Side-chain changes in a minibinder against an F420 reductase

The target was an NADPH-dependent F420 reductase sequence from an unclassified Bifidobacterium: MSNMVVLGSGAVGTGICKALRNAGHAVTSINTSTSKENGATAIRQADFVFLAIPLKAALSLQDNWVDALTGKTVIDMTNPLTPDFANLTVGFKDSAGEQVTKALPKAKVVKALNAVLAPNHDLRSFEKGQMFVPVSGEETSAGTVVDLLRSIGFDAQYVGDITCSRYIEPMAEVLIRLAYMQNQGTGIALKLMRA

The starting binder had 84 residues: MVELTEEEYKKVIEKMKKVAKNVVLPKEKEKLLDVIENMPKEKNEDGEYVIEADEQEYIVRTLYDAGYGLDSEDFEIAINLLEK

Structure prediction before any mutation:
Amino acid sequence: MSNMVVLGSGAVGTGICKALRNAGHAVTSINTSTSKENGATAIRQADFVFLAIPLKAALSLQDNWVDALTGKTVIDMTNPLTPDFANLTVGFKDSAGEQVTKALPKAKVVKALNAVLAPNHDLRSFEKGQMFVPVSGEETSAGTVVDLLRSIGFDAQYVGDITCSRYIEPMAEVLIRLAYMQNQGTGIALKLMRA
Amino acid sequence: MVELTEEEYKKVIEKMKKVAKNVVLPKEKEKLLDVIENMPKEKNEDGEYVIEADEQEYIVRTLYDAGYGLDSEDFEIAINLLEK
């Protein structure tokens, strides 16, 4: 049992809240209607903070929430998408994970769950242990995120420091294109096949 | 299956319509508007609106697909009522 804060109440935020609550965690959802003081208090009490908001919003959090994130493990679920979702806005030598890390320099930012399509964060009909979630960030804090996500039922795997977000974010775009541009629907996910 | 009181049903419809106004992907907006139009029109004997399990699953997935990329309390309220 850990105290979780989920920033964002859209499809991604609602999905991860359900997944965390199903796993027995206490979850506080905060968003733009949450008072600045109440949001900061929730963040200070959290063991983990999930950024389930668009990248632009994650890069422009209000100062007292940024301050409250000091020392916190922050799961960056953002993708650097064009407005139509058809392309990434950055890549190769930059990533959303790196930009969030620069915007939150006192937090322990970990890229994870960006390549899970809403509504699949609570696994839906996927078998536990099968949905591959690549994780990047500082090894110790990323390791705690890997452990958390495995306990929920994901196949979470550490892939390297935060610069590995450059590889993880394109994986999300592949799924987005299959789901929406190729009309396969959102009941798809990544699986790491093992011999 | 979900059973919604008249107040809950009106809230779900209100929130789904607000989500529909901001949907990013046009195909997903059309699907959500169609779902809204085809929501149950009649109460059961207990005065509640009933959405059967397969229809509930379709409505919920349609709403999630339409809500992708949005940060909306309206979305959260609608989903929580549909999956209460």
């Amino acid at each position: 049992m850990s105290n979780m804060v989920v920033l964002g109440s859209g499809a991604v935020g609602t999905g991860i809240c359900k997944a965390l609550r199903n796993a027995g965690h206490a979850v506080t959802s905060i968003n733009t209607s949450t008072s600045k003081e109440n949001g900061a208090t929730a963040i200070r009490q959290a063991d983990f903070v999930f950024l389930a908001i668009p990248l632009k919003a994650a890069l422009s959090l209000q100062d007292n929430w940024v301050d409250a994130l000091t020392g916190k493990t922050v799961i960056d679920m953002t993708n650097p998408l064009t407005p139509d979702f058809a392309n990434l806005t950055v890549g190769f030598k930059d990533s959303a994970g790196e930009q969030v890390t620069k915007a939150l320099p006192k937090a322990k930012v970990v890229k994870a769950l960006n390549a899970v399509l809403a509504p699949n964060h609570d696994l839906r009909s996927f078998e536990k242990g099968q949905m591959f979630v690549p994780v990047s960030g500082e090894e110790t804090s990323a390791g705690t995120v890997v452990d958390l996500l495995r306990s929920i039922g994901f196949d979470a795997q550490y892939v390297g420091d935060i610069t590995c977000s450059r590889y993880i974010e394109p994986m999300a775009e592949v799924l987005i294109r299959l789901a929406y541009m190729q009309n396969q629907g959102t009941g798809i996910a990544l699986k790491l096949m093992r011999a | 299956m979900v059973e919604l009181t008249e107040e809950e049903y009106k809230k779900v419809i209100e929130k789904m319509k607000k989500v529909a106004k901001n949907v990013v992907l046009p195909k997903e907006k059309e699907k959500l508007l169609d779902v809204i139009e085809n929501m149950p029109k009649e109460k059961n004997e207990d005065g509640e609106y009933v959405i059967e399990a397969d229809e509930q699953e379709y409505i919920v997935r349609t709403l999630y697909d339409a809500g992708y990329g949005l940060d909306s309390e309206d979305f959260e309220i609608a989903i929580n009522l549909l999956e209460k």

The site included the target's Ser9 to Lys18 stretch, Pro119, Arg124, and a patch around Phe85 and Tyr180. The binder met it mainly through helices 3 and 4, the loop between them, and a loop carrying Val24 and Leu25. All structures and binding outcomes here were computed, with no measured affinities behind them.

1. The first design, F75H+E83D, changed helix 4, where Phe75 lay against the target's Gly10, Ala11 and Thr14, and Glu83 formed salt bridges with its Lys18 and Arg124. Predicted binding was much weaker than for the starting binder, which remained the current lead. No reliable complex emerged; a more polar ring, a shorter acid or both may have been responsible.

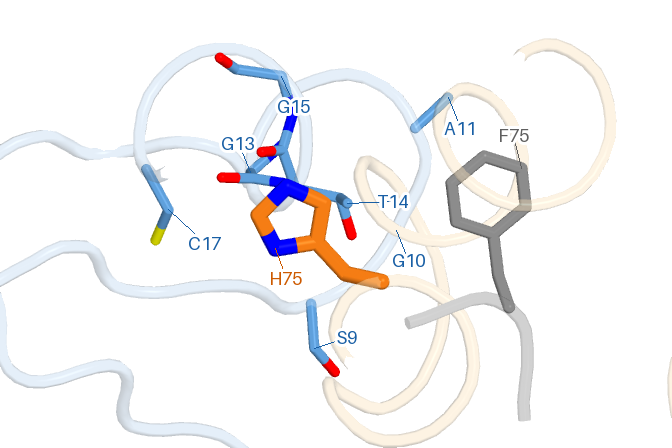
F75H laid onto the earlier pose, with the old side chain gray, the new one orange, and target residues including Gly10, Ala11 and Thr14 blue. Only one of the repeated predictions is pictured each time, with dashes for its possible hydrogen bonds; only those that persist from model to model count as bonds in the text.

2. Y64A replaced a helix 3 tyrosine that touched the target's Ala11, Ala118 and Pro119. Binding was predicted to be far weaker. The binder could not be placed with confidence, suggesting that a methyl group could not fill the ring's space.

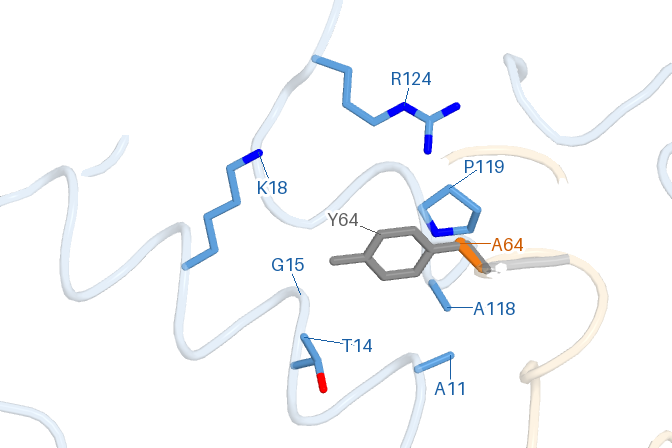
Y64A beside target Ala11, Ala118 and Pro119.

3. Y64D+D71E changed that tyrosine along with loop residue Asp71, which hydrogen-bonded to the backbone of target Ser9. The pair gave much weaker predicted binding and no dependable pose. A charge probably suited the nonpolar patch poorly, though D71E could have contributed.

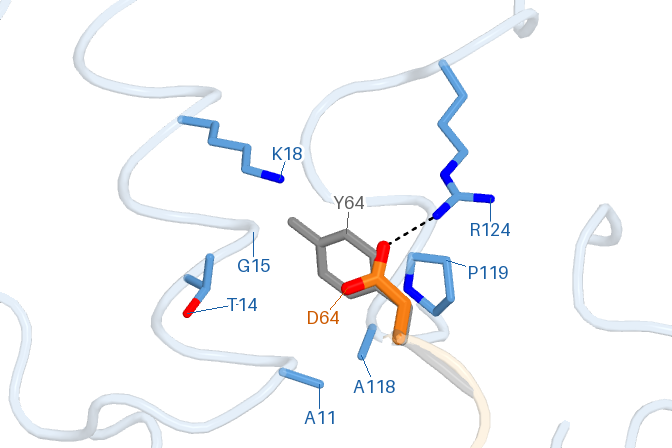
Y64D near target Ala11, Lys18 and Pro119.

4. Y64H+D71E put histidine at the same patch and again lengthened the acid by target Ser9. Predicted binding fell far below the current lead's. The placement was uncertain, hinting that a smaller, more polar ring could not replace tyrosine, although neither change was tested alone.

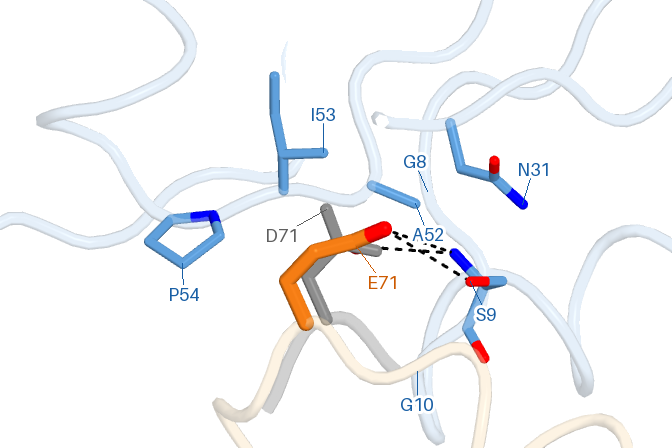
D71E near target Ser9, Asn31 and Ile53.

5. V60R+G67D altered Val60 in helix 3 and Gly67 in the following loop, which only grazed target Arg124 and Ala11, respectively. Predicted binding was stronger, and this became the current lead. Asp67 met target Gly10 and Ala11 and hydrogen-bonded to the Ala11 backbone, while binder Tyr64 gained a bond to target Lys18. Arg60 sat near that lysine's like charge, making Asp67 the likelier contributor.

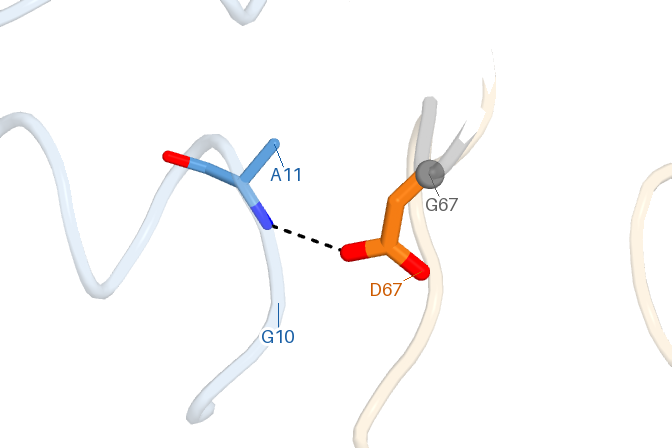
G67D beside target Gly10 and Ala11.

6. D67A exchanged the aspartate bonded to target Ala11 for alanine, keeping Arg60. The result was much weaker predicted binding. Ala67 hardly reached Ala11, and a new salt bridge from Arg60 to target Asp122 did not compensate. The carboxylate's hold on the target backbone therefore appeared important.

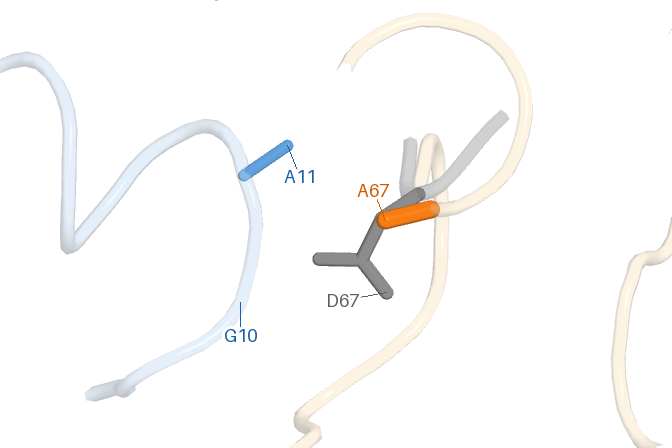
D67A beside target Gly10 and Ala11.

7. L25F+E73S changed two loop residues: Leu25 rested on target Tyr180, and Glu73 by then only brushed target Ser9, Asn31 and Ser33. Both changes were kept, as predicted binding strengthened. Phe25 contacted target Phe85, Tyr180 and Met181, while Ser73 stayed peripheral. A larger ring plausibly suited this hydrophobic patch, but its effect was not isolated.

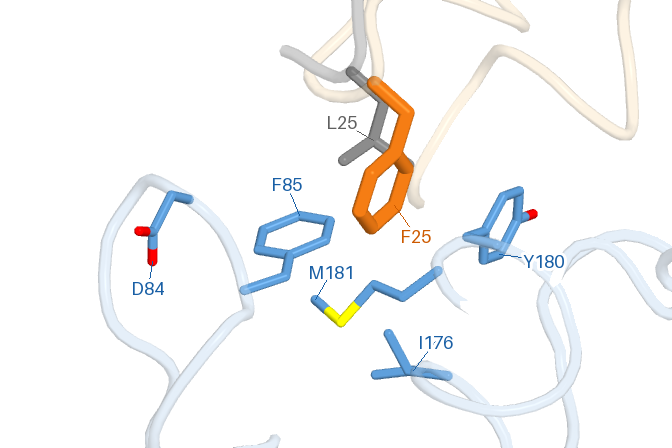
L25F among target Phe85, Tyr180 and Met181.

8. G69I+D71W altered the loop after helix 3. Gly69 skimmed target Val12, Ala52, Ile53 and Pro54, and Asp71 leaned on Ile53. With stronger predicted binding, this design became the current lead. Ile69 packed against the residues glycine had skimmed. Trp71 spread over target Leu7, Ile30, Asn31, Thr32, Ile53, Ala57 and Trp65, bonding backbone to backbone with Thr32. Together they probably buried more nonpolar surface and seated the loop, which also gained backbone bonds to target Ser9 and Ala11.

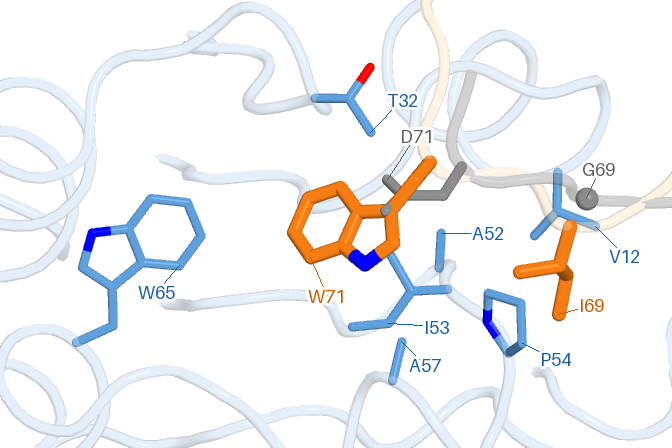
G69I+D71W among target Val12, Thr32, Ile53 and Trp65.

9. R61D+F75H reversed a helix 3 charge lying against target Arg124 and changed the ring on target Gly10, Ala11 and Thr14. Predicted binding weakened. His75 kept those neighbors, but Asp61 found no lasting partner. Lost arginine packing or the ring's added polarity may have outweighed any relief from repulsion.

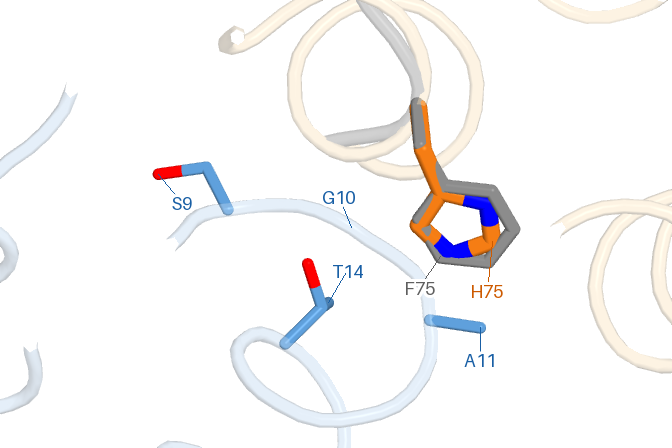
F75H against target Gly10, Ala11 and Thr14.

10. S73G removed a loop side chain in marginal contact with target Ser9 and Asn31. Predicted binding was far weaker. Local contacts were unchanged and did not explain the drop. Binder Tyr68 lost its backbone bond to target Ala11, so glycine may have loosened the loop.

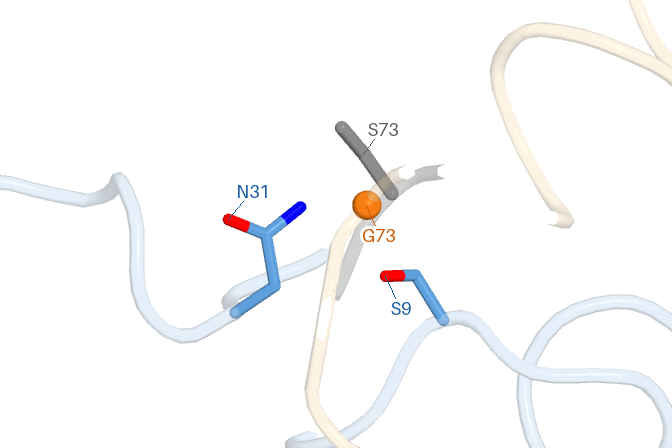
S73G near target Ser9 and Asn31.

11. F75M+E76Q changed neighbors in helix 4: Phe75 covered target Gly10, Ala11 and Thr14, while Glu76 held target Ser9 through packing and hydrogen bonds. Much weaker predicted binding followed, with no trustworthy arrangement of the complex. Losing the flat ring, the charge or both could have been the cause.

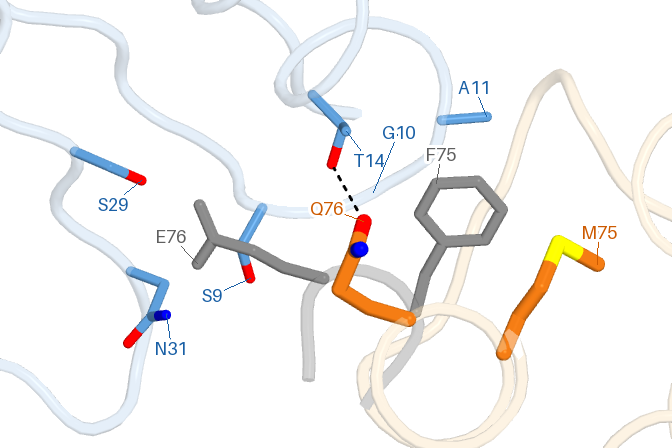
F75M+E76Q near target Ser9, Gly10, Ala11 and Thr14.

12. W71Q replaced the loop tryptophan whose target contacts included Leu7, Ile30, Ile53 and Trp65. This design was predicted to bind more weakly than the current lead. Gln71 kept the backbone bond to target Thr32 and touched Ile53, Pro54 and Ala57, but missed Leu7, Ile30, Asn31 and Trp65. The broad indole ring apparently filled this region better.

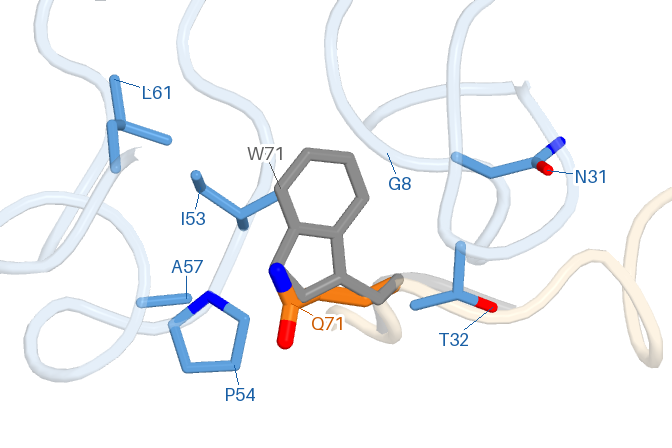
W71Q among target Thr32, Ile53, Pro54 and Ala57.

13. V24Y+E76Q enlarged the loop valine on target Asp84 and Phe85 and neutralized the glutamate at target Ser9. Predicted binding weakened sharply. Tyr24 retained only Phe85. Gln76 kept its backbone bond to Ser9, but its side chain bonded to target Thr14 and Ser29 instead. Either rearrangement might have been costly.

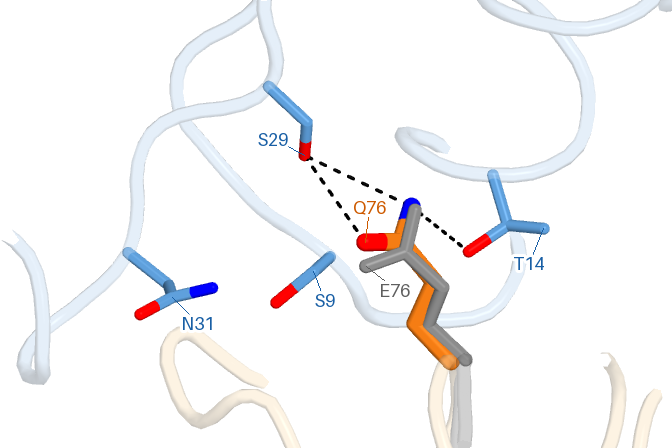
E76Q near target Ser9, Thr14 and Ser29.

14. D65M+E83G changed Asp65 in helix 3, which bonded to target Thr186 and, through its own backbone, to Tyr180. It also removed the helix 4 acid paired with target Lys18. The prediction was for far weaker binding. No convincing pose was found, perhaps because polar contacts were lost or glycine destabilized the helix.

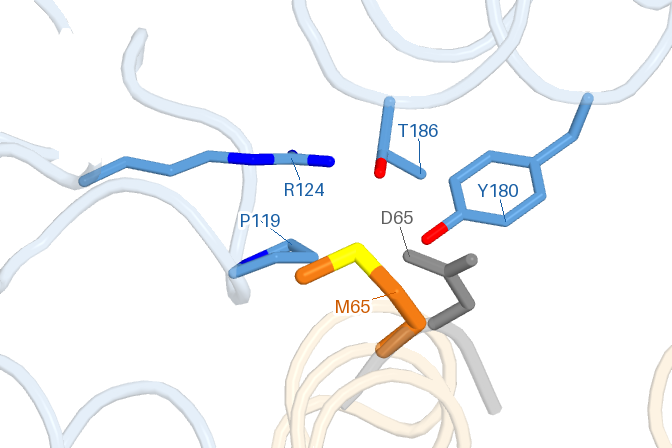
D65M laid onto the earlier pose, near target Tyr180 and Thr186.

15. V24F+R61E replaced the valine touching target Asp84 and Phe85 and the arginine beside target Arg124. Predicted binding came out much weaker. Phe24 touched only Asp84, and Glu61 made no persistent contact. The ring may have been too bulky, and charge reversal again produced no salt bridge.

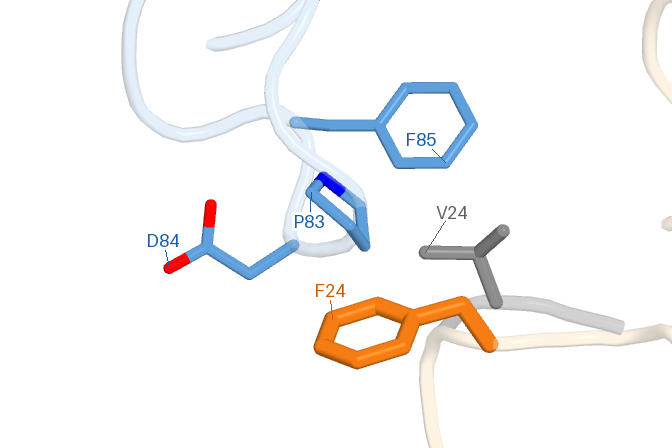
V24F beside target Pro83, Asp84 and Phe85.

16. Y68H+W71H changed two loop aromatics. Tyr68 touched target Phe85 and shared a backbone bond with Ala11, while Trp71 covered the target surface around Ile53. Predicted binding was weaker. His68 contacted target Phe85 and Tyr180, His71 reached only Thr32 and Ile53, and both lost their backbone bonds. The smaller rings probably anchored the loop less well.

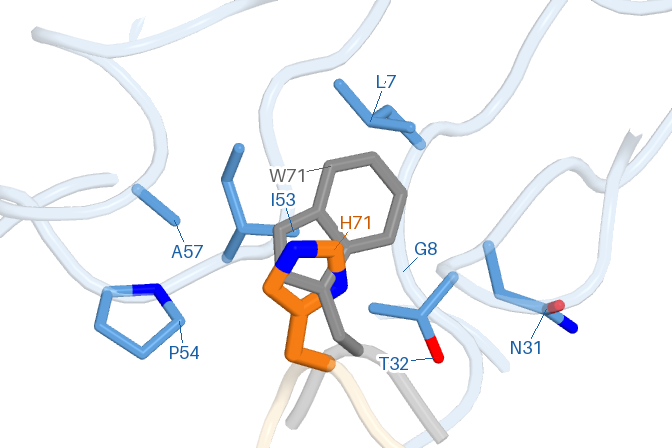
W71H near target Leu7, Thr32 and Ile53.

17. L70Q changed a loop leucine whose backbone bonded to those of target Ser9 and Gly10. Stronger predicted binding made this the current lead. Gln70 preserved those bonds and added packing against Gly10. That contact may have helped, as might a polar side chain where leucine had made no packing contact with the target.

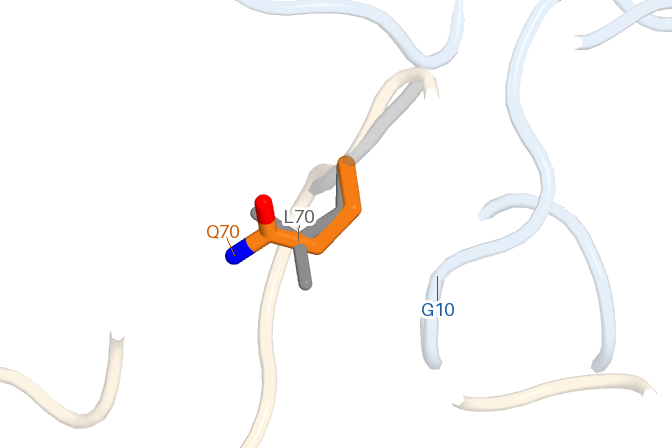
L70Q beside target Gly10.

18. R61Y+D65L replaced the helix 3 charges near target Arg124 and Thr186, respectively. Against the current lead, predicted binding was far weaker. Tyr61 had no stable contact. Leu65 kept its backbone bond to target Tyr180 and packed against Tyr180 and Thr186, but lost the hydrogen bond to Thr186. That loss may have mattered, though it could not be separated from removing Arg61.

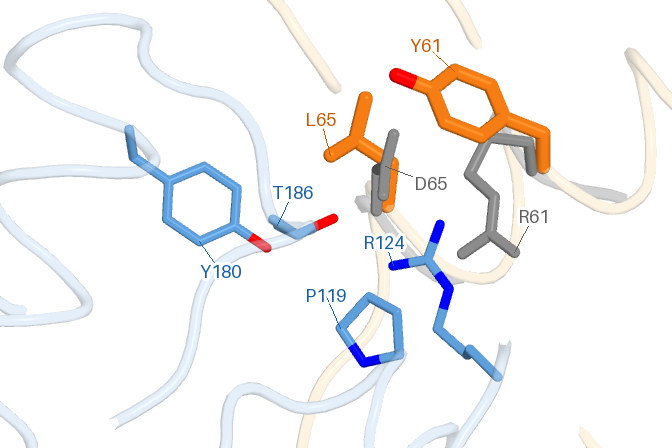
R61Y+D65L near target Arg124, Tyr180 and Thr186.

Design 17 was the best overall, carrying L25F+V60R+G67D+G69I+L70Q+D71W+E73S, with a confidently modelled interface and far stronger predicted binding than the start.

Its sequence was: MVELTEEEYKKVIEKMKKVAKNVVFPKEKEKLLDVIENMPKEKNEDGEYVIEADEQEYIRRTLYDADYIQWSSDFEIAINLLEK

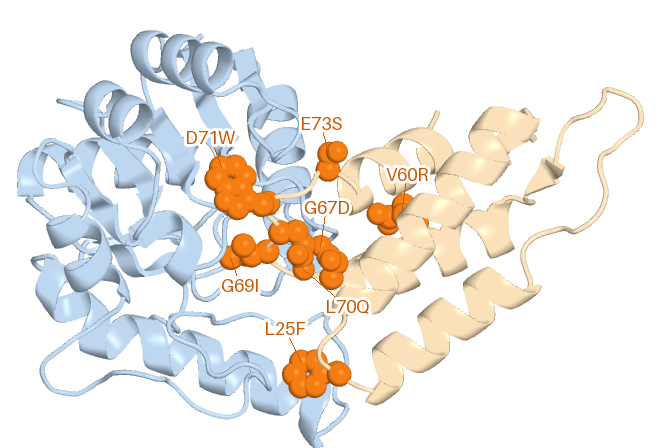
The final complex, with the target pale blue, the binder pale orange, and side chains that differ from the start as orange spheres.

For this target, the predictions favored a binder loop whose backbone bonded along target Ser9 to Val12 and to Thr32. That loop did best with aspartate at 67, tyrosine at 68, hydrophobic isoleucine at 69, glutamine at 70, a broad tryptophan at 71 and serine at 73. Around it, they favored aromatic rings at binder positions 25, 64 and 75, compact valine at 24, and acids at 65, 76 and 83 facing target Thr186, Ser9 and Lys18. Single changes supported only the choices at 64, 67, 70, 71 and 73; the others rested on paired changes.

The predictions disfavored trimming binder residues 64, 67 or 71, or putting glycine at 73. With the same caution about pairs, they also disfavored bulky rings at 24 and replacing Arg61 with an acid or tyrosine, despite its nearness to a like charge on the target.